Target, the ATP-dependent Clp protease adapter protein ClpS: MSESITTLPKKSRRLKEEEEQKTKRQPPYNVILLNDDDHTFEYVIFMLQKLFGHPPERGMQMAKEVHTTGRVIVMTTALELAELKRDQIHAFGPDPLIDRCKGSMSATIEPAPI

Starting design, a 76-residue minibinder: VKFEDENAADFSKEEKEFALRYLRLVEKEMGKDKKMKKYIKKLRKLVEESGSEELYQEFLKINKEMFYYMMREYGQ

Folding the sequences together gives this model.
């Protein structure tokens, strides 16, 4: 008896809909810091520790990456927390070590890879 | 991202406060590294004794050296 063969190849319409619903669940989101030449490495290290708990060596690695590539993923989390963290970056304030700096760094969020 | 503005002549009060907060954070996390501890001690002294362009430029030099040490020892 090969009930599994008959059942496995063609999922019921209801099961297929449930799987599609699960696949359409809110994916995790990447919080992405964007490069900005009006902020210091110290500012980035400090900000990443305060907002994300990243230790200085991790913050330094992330600062180097954003400096060299233009962007770095600083966190991957649920949409609501990712939005909060993006807003926290946008509100962190100017770099005190750069007189011409007028505001915060920029961040975006995007769905993590499908 | 960049190093500090080399054209500044000295620390403002706000800059000094932030620099000291940053150095305290780095000391807490990395202060068991003897070379880091030496860098942090020098940098803290330069911030606290600031009042001339020469001391500010010395801070920029030592801070960059500490950053490159961190990159070499902890970055890869």
């Amino acid at each position: 008896m090969s009930e599994s063969i008959t059942t496995l190849p063609k999922k019921s319409r209801r099961l297929k809909e449930e799987e599609e619903q699960k696949t359409k669940r809110q994916p995790p989101y990447n919080v992405i810091l964007l490069n900005d030449d009006d902020h210091t490495f110290e500012y980035v290290i400090f900000m990443l520790q305060k907002l994300f708990g990243h230790p200085p060596e991790r913050g330094m690695q992330m600062a180097k990456e954003v400096h060299t590539t233009g962007r770095v993923i600083v966190m991957t989390t649920a949409l609501e927390l990712a939005e909060l963290k993006r807003d926290q970056i946008h509100a962190f304030g100017p770099d005190p070590l750069i007189d011409r700096c007028k505001g915060s760094m920029s961040a975006t969020i995007e769905p993590a890879p499908i | 991202v960049k190093f500090e503005d080399e054209n500044a002549a000295d620390f403002s009060k706000e800059e000094k406060e932030f620099a000291l907060r940053y150095l305290r954070l780095v000391e807490k996390e990395m202060g068991k590294d003897k070379k880091m501890k030496k860098y942090i001690k020098k940098l803290r002294k330069l911030v606290e004794e600031s009042g001339s362009e020469e001391l500010y430029q010395e801070f920029l030099k030592i801070n960059k050296e500490m950053f490159y040490y961190m990159m070499r020892e902890y970055g890869q």

The site had two parts. The binder's N-terminal loop entered a pocket formed by ClpS Asn35, Asp36, Asp37, Phe41, Val44 and His67. Nearby, binder helices 1 and 3 covered a target surface that included Glu42, Phe46, Pro56, Met60 and the loop around Leu97.

Nothing here was measured: every structure was predicted, and every binding outcome was inferred from those predictions. All mutations were in the binder, and each mutant was compared with the parent sequence, meaning the best design up to that point.

## Mutant 1: positions 18 and 21

Phe18→Glu with Arg21→Trp was strongly disfavored by the calculation. In helix 1, Phe18 had nestled among target Glu42, Tyr43, Phe46, Pro96 and Leu97, while Arg21 lay against target Phe46. The mutant could not be placed reliably. Putting a carboxylate in a largely nonpolar patch beside Glu42 was a plausible cause, though the tryptophan may have contributed.

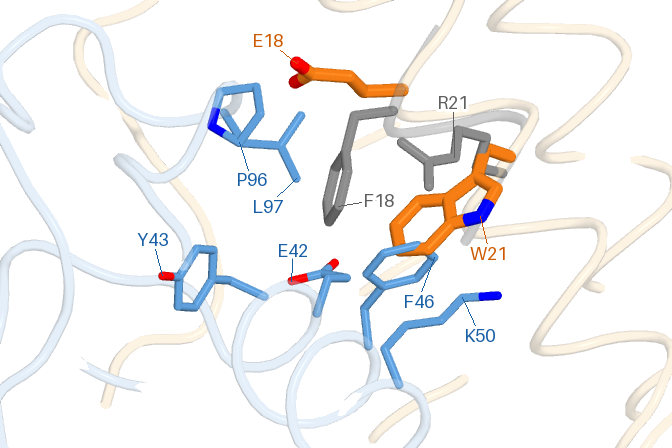
Phe18→Glu and Arg21→Trp overlaid on the parent pose near target Glu42, Phe46 and Leu97, with old side chains gray, new ones orange and target residues blue. These views use one predicted model apiece and draw its polar contacts as dashes; the text follows the consensus of the predictions, so the two can differ.

## Mutant 2: positions 5 and 70

With Asp5→Trp and Met70→Tyr, computed binding went down sharply. Asp5 had formed a salt bridge with target Arg100, and Met70 in helix 3 had rested on target Met60. No dependable pose emerged, but tryptophan could not have kept that ion pair, and tyrosine may have fitted less easily than flexible methionine.

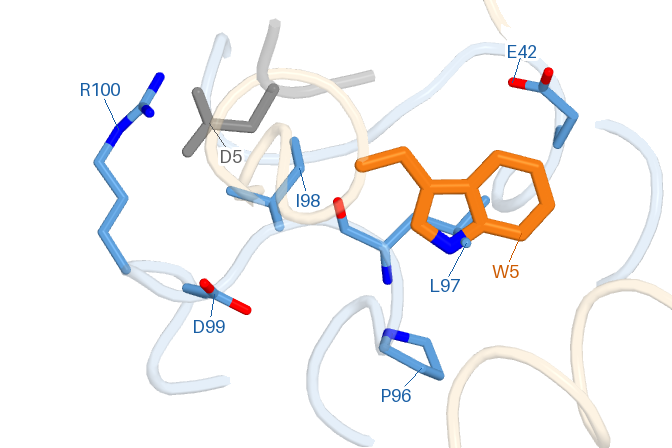
Asp5→Trp overlaid on the parent pose near target Leu97, Asp99 and Arg100.

## Mutant 3: positions 3 and 21

Phe3→Met plus Arg21→Lys was inferior by the score. Phe3 had packed against target Phe41, whereas methionine only grazed it and Thr40. Binder Glu4 also lost contact with target Leu97. Lys21 still reached target Phe46, so looser packing of the N-terminal loop seemed the likelier explanation.

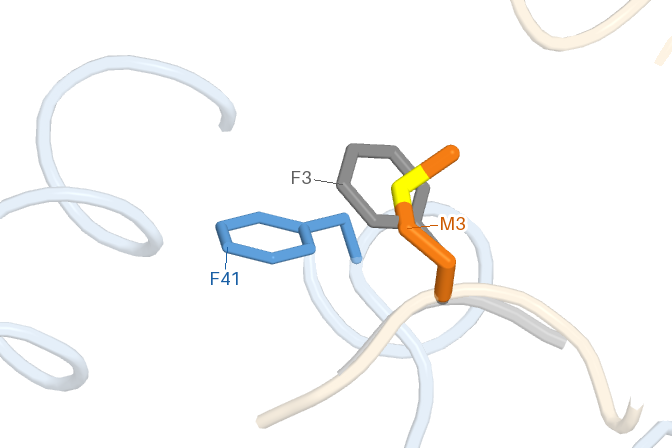
Phe3→Met beside target Phe41.

## Mutant 4: positions 1, 3 and 11

Val1→Leu, Phe3→Met and Phe11→Leu together were predicted to diminish binding greatly. Val1 had occupied the pocket and Phe3 had leaned on target Phe41, while Phe11 had no consistent contact with ClpS. The new complex was too uncertain to show which mutation was responsible.

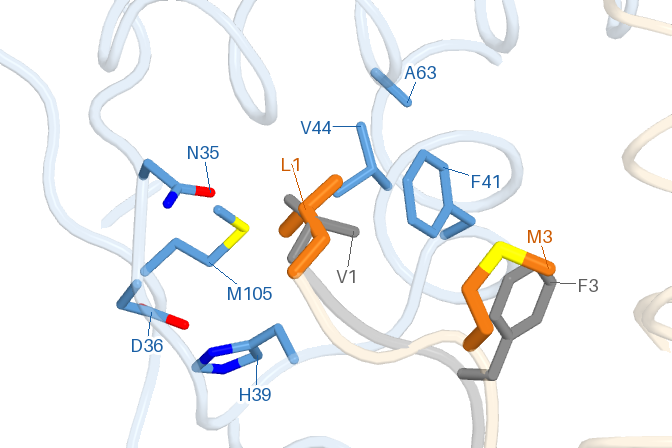
Val1→Leu and Phe3→Met near target Asn35, Phe41 and Val44.

## Mutant 5: positions 8, 18 and 22

The combination of Ala8→Lys, Phe18→Arg and Tyr22→Arg was far inferior by the score. Ala8 had only brushed target Asp99, but Phe18 had filled the patch between target Phe46 and Leu97, and Tyr22 had covered target Glu42 and Ile45. Exchanging both rings for charged groups probably undermined the packing of helix 1, although there was no trustworthy pose to confirm it.

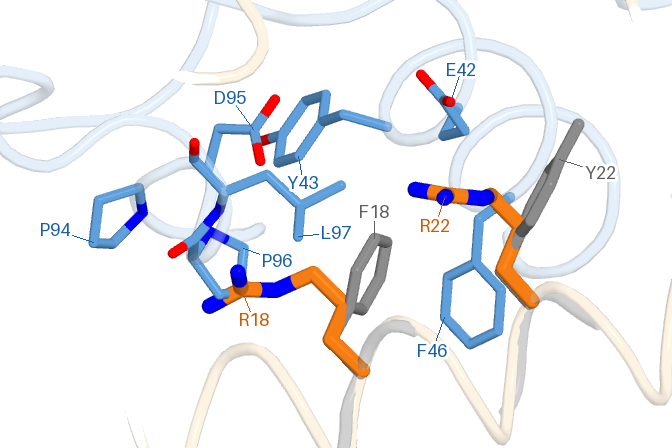
Phe18→Arg and Tyr22→Arg overlaid on the parent pose near target Glu42, Phe46 and Pro96.

## Mutant 6: positions 1, 2 and 3

Val1→Leu, Lys2→Arg and Phe3→Met were predicted to boost binding, and this mutant became the parent sequence. Leu1 kept backbone hydrogen bonds to target Asn35, Asp36 and His67, lost the one to Asp37, and extended its packing to Ala63, Val66 and Met105. Arg2 preserved the backbone pairing with target His39 and Phe41, while Met3 made only glancing contact.

Elsewhere, binder Met30 gained target Glu57, Asp5 lost its salt bridge, and Phe18 lost target Tyr43. Fuller occupation of the pocket may have helped, but no mutation was isolated. Mutant 4 had shared two of these mutations, which cast suspicion on its Phe11→Leu.

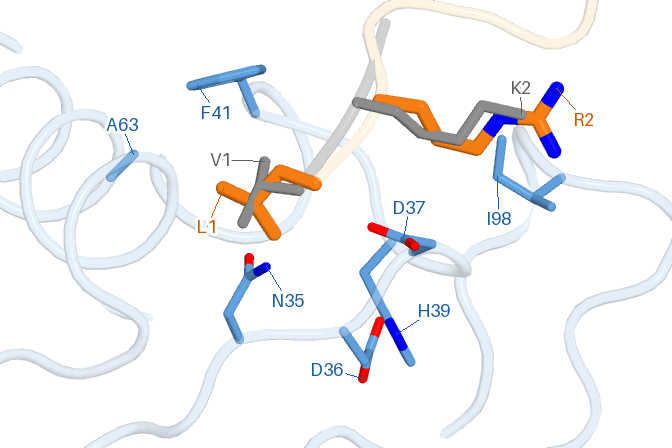
Val1→Leu and Lys2→Arg near target Asp36, Asp37, Phe41 and Ala63.

## Mutant 7: positions 1, 2 and 74

After Leu1→Glu, Arg2→His and Tyr74→Lys, computed binding fell steeply. Leu1 had sat among nonpolar pocket walls, and Arg2 against target Asp37 and Ile98. Tyr74 had lain on target Glu57 and hydrogen-bonded through its backbone to Gln61. The pose was unresolved, but burying glutamate next to the pocket's aspartates was probably costly.

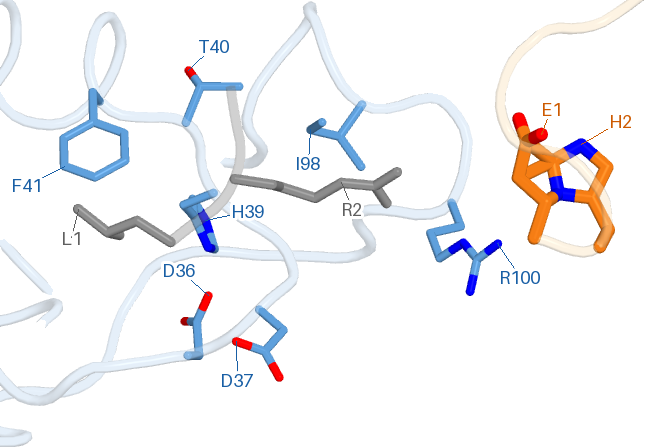
Leu1→Glu and Arg2→His overlaid on the parent pose near target Asp36, Asp37 and Phe41.

## Mutant 8: positions 2, 21 and 67

Arg2→Glu, Arg21→Glu and Phe67→His were heavily disfavored by the calculation, with no credible placement. Glutamate at position 2 would have relieved the like-charge pairing with target Arg100 but created another with Asp37. Arg21 had contacted target Phe46, and Phe67 had met target Phe41 and Met60, a hydrophobic pair perhaps less suited to histidine. Any of these mutations could have mattered.

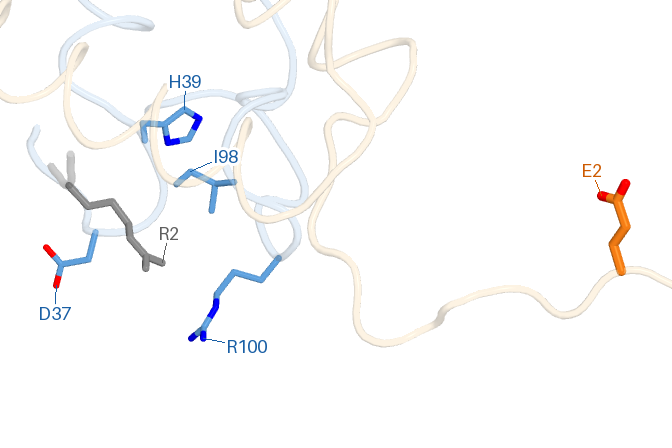
Arg2→Glu overlaid on the parent pose near target Asp37, Ile98 and Arg100.

## Mutant 9: positions 21 and 48

Arg21→Glu with Glu48→Lys was predicted to diminish binding substantially. Glu21 still touched target Phe46, and position 48 in helix 2 had no stable target contact before or after. The contacts did not explain the drop, although Arg21→Glu had also been present in mutant 8.

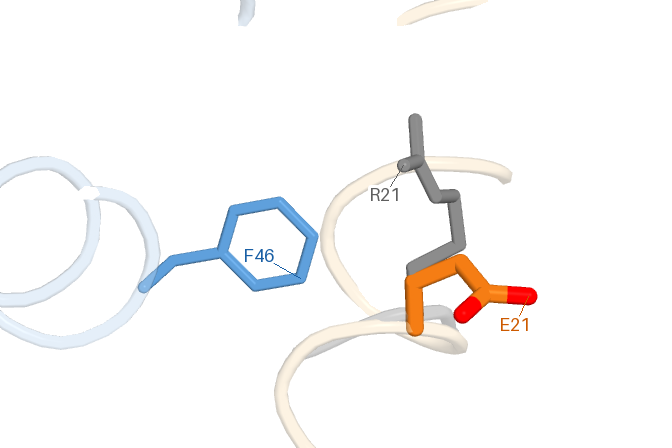
Arg21→Glu beside target Phe46.

## Mutant 10: positions 1, 14 and 30

Leu1→Phe, Glu14→Gln and Met30→Arg gave a mutant that was much inferior by the score. Leu1 had been closely enclosed, Glu14 had skimmed target Pro96, and Met30 had rested on target Pro56 and Glu57. Without a reliable model, a crowded pocket and lost methionine packing both remained possible causes.

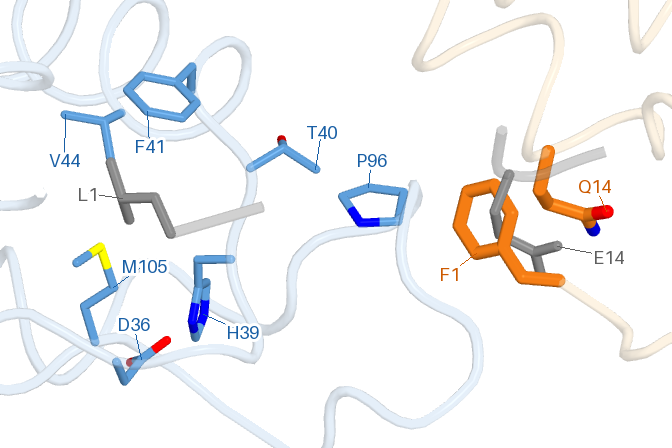
Leu1→Phe and Glu14→Gln overlaid on the parent pose near target Phe41, Val44, Pro96 and Met105.

## Mutant 11: positions 5, 25 and 67

With Asp5→Leu, Leu25→Phe and Phe67→Tyr, computed binding went far down and the pose became uncertain. Leucine could not have replaced the hydrogen bond from Asp5 to the backbone of target Asp99. Leu25 had fitted against target Phe46, Gln49 and Pro56, and Phe67 against target Phe41 and Met60, so larger side chains may have crowded both helices.

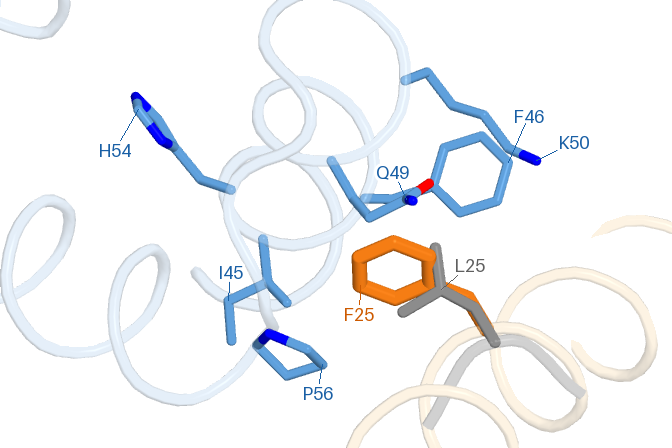
Leu25→Phe overlaid on the parent pose near target Phe46, Gln49 and Pro56.

## Mutant 12: positions 2 and 74

Arg2→Tyr plus Tyr74→Arg was disfavored by a wide margin in the calculation. The pair removed a positive charge beside target Asp37 and a ring from target Glu57. Arg74 might in principle have paired with that glutamate, but no convincing complex formed, and the two effects could not be separated.

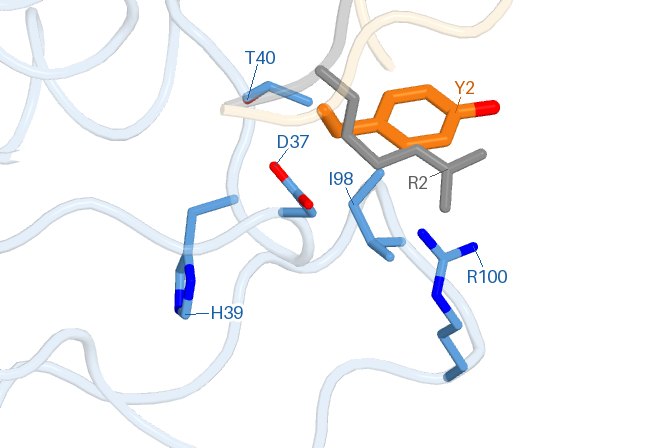
Arg2→Tyr near target Asp37, His39 and Ile98.

## Mutant 13: positions 3, 30 and 71

Met3→Thr, Met30→Arg and Met71→Ile were predicted to diminish binding severely, leaving the pose undefined. Met3 had hardly engaged ClpS, whereas Met71 had lain along target Met60 and Lys64, where branched isoleucine may have lacked reach. Met30→Arg, shared with mutant 10, again altered the side chain covering target Pro56.

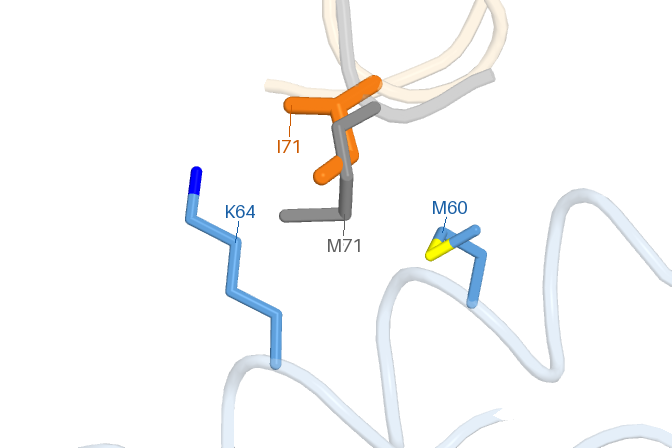
Met71→Ile overlaid on the parent pose near target Met60 and Lys64.

## Mutant 14: positions 2 and 5

Arg2→Lys with Asp5→Asn was favored by the calculation, and both were carried forward. Lys2 kept the contacts that arginine had made. Asn5 left target Ile98 and Asp99 for Leu97, and binder Glu6 gained a backbone hydrogen bond with Leu97 and packing against Ile98. Met3 now reached target Phe41. Reduced repulsion may have helped, since target Asp99 no longer had binder Asp5 or Glu15 close by.

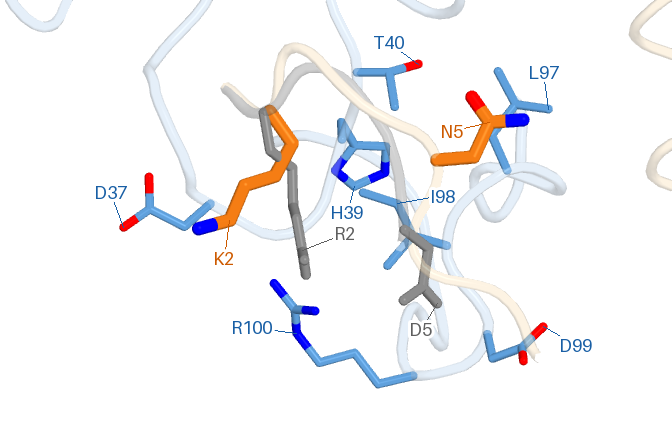
Arg2→Lys and Asp5→Asn near target Asp37, Leu97 and Asp99.

## Mutant 15: positions 5 and 67

With Asn5→Asp and Phe67→Met, computed binding went up, giving a new parent sequence. The restored Asp5 stayed on target Leu97, despite the like charge of nearby Glu42. Met67 kept target Phe41 and exchanged Met60 for Glu42. Its flexibility may have suited that surface, although it was not tested alone.

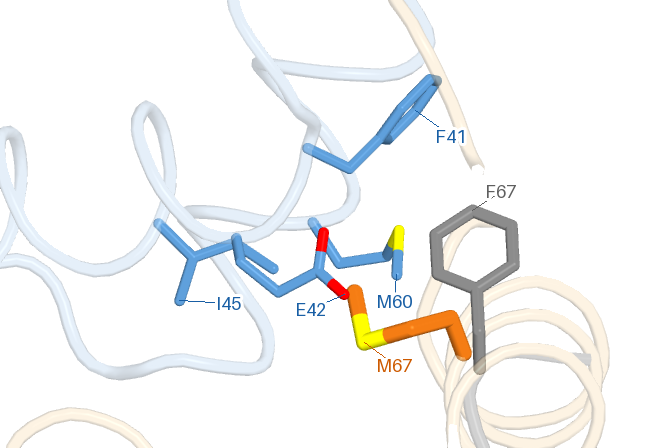
Phe67→Met among target Phe41, Glu42, Ile45 and Met60.

## Mutant 16: positions 4 and 74

Glu4→Asn with Tyr74→Leu proved far inferior by the score. Position 4 stayed peripheral, but Leu74 scarcely reached target Glu57, and its backbone hydrogen bond to Gln61 disappeared. Neighboring contacts shifted too: Met67 gained target Met60, Met70 replaced Leu25 on target Pro56, and Met71 lost target Phe41. This suggested that the tyrosine had helped seat helix 3.

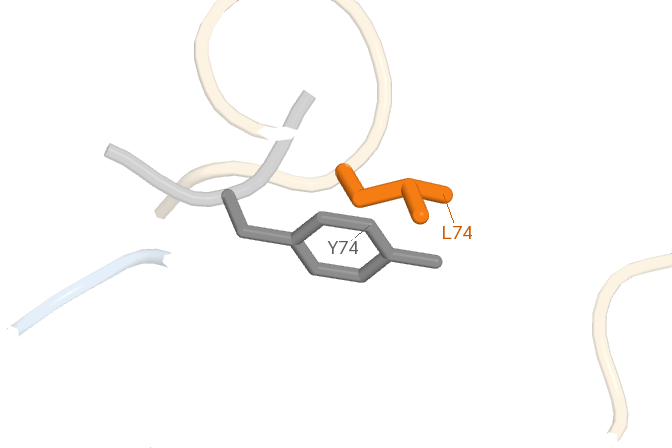
Tyr74→Leu, with the parent binder overlaid on the mutant's pose.

## Mutant 17: positions 1 and 21

Leu1→Val with Arg21→Lys left computed binding essentially unchanged, and the parent sequence was kept. Val1 gave up target Ala63 and Val66 but regained Thr40 and the backbone hydrogen bond to Asp37, while binder Lys2 stopped packing against Asp37. Lys21 retained target Phe46. Unless the mutations offset each other, leucine's deeper reach added little here.

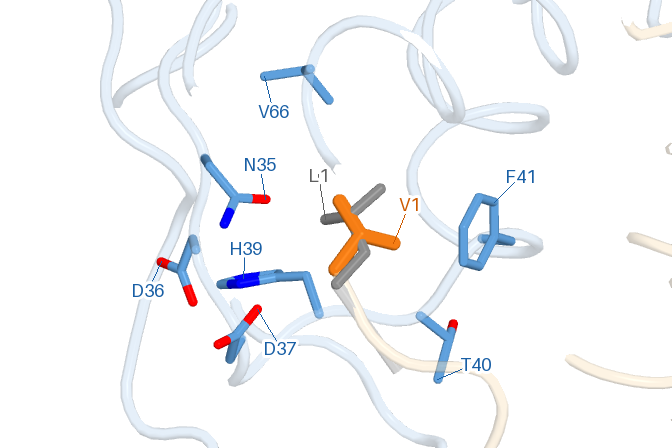
Leu1→Val near target Asn35, Asp37, Phe41 and Val66.

## The resulting design

Mutant 15 was the best overall: LKMEDENAADFSKEEKEFALRYLRLVEKEMGKDKKMKKYIKKLRKLVEESGSEELYQEFLKINKEMMYYMMREYGQ

It differed from the start by Val1→Leu, Phe3→Met and Phe67→Met. Its predicted binding was far better, and its interface was modelled with confidence.

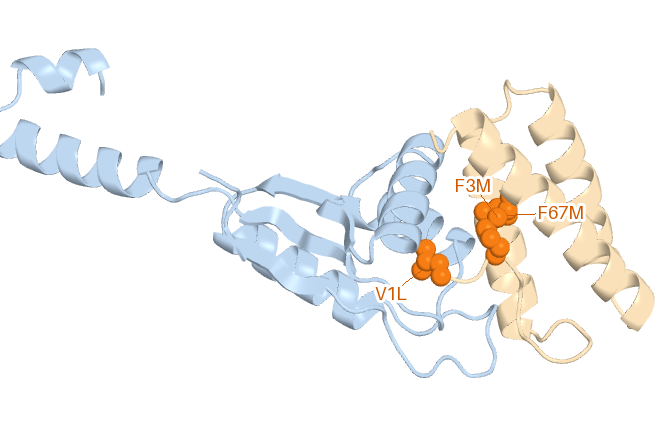
The final complex, with ClpS pale blue, the binder pale orange and side chains that differ from the start as orange spheres.

## What the predictions favored

The predictions favored an aliphatic first residue, leucine or valine, with its backbone hydrogen-bonded to target Asn35, Asp36 and His67. Position 2 suited lysine or arginine, with backbone pairing to target His39 and Phe41. The preferred helical interface combined aromatic Phe18, Tyr22 and Tyr74 with Leu25, a basic residue at 21, and methionines at 30, 67, 70 and 71. Methionine at 3 and aspartate or asparagine at 5 appeared to depend on their context.

The calculation disfavored mutants with glutamate or phenylalanine at position 1, nonbasic residues at 2, charges at 18, 22 or 30, glutamate at 21, polar rings at 67, or a replacement for Tyr74. Because every mutant combined mutations, these were inferences, firmest where the same position recurred.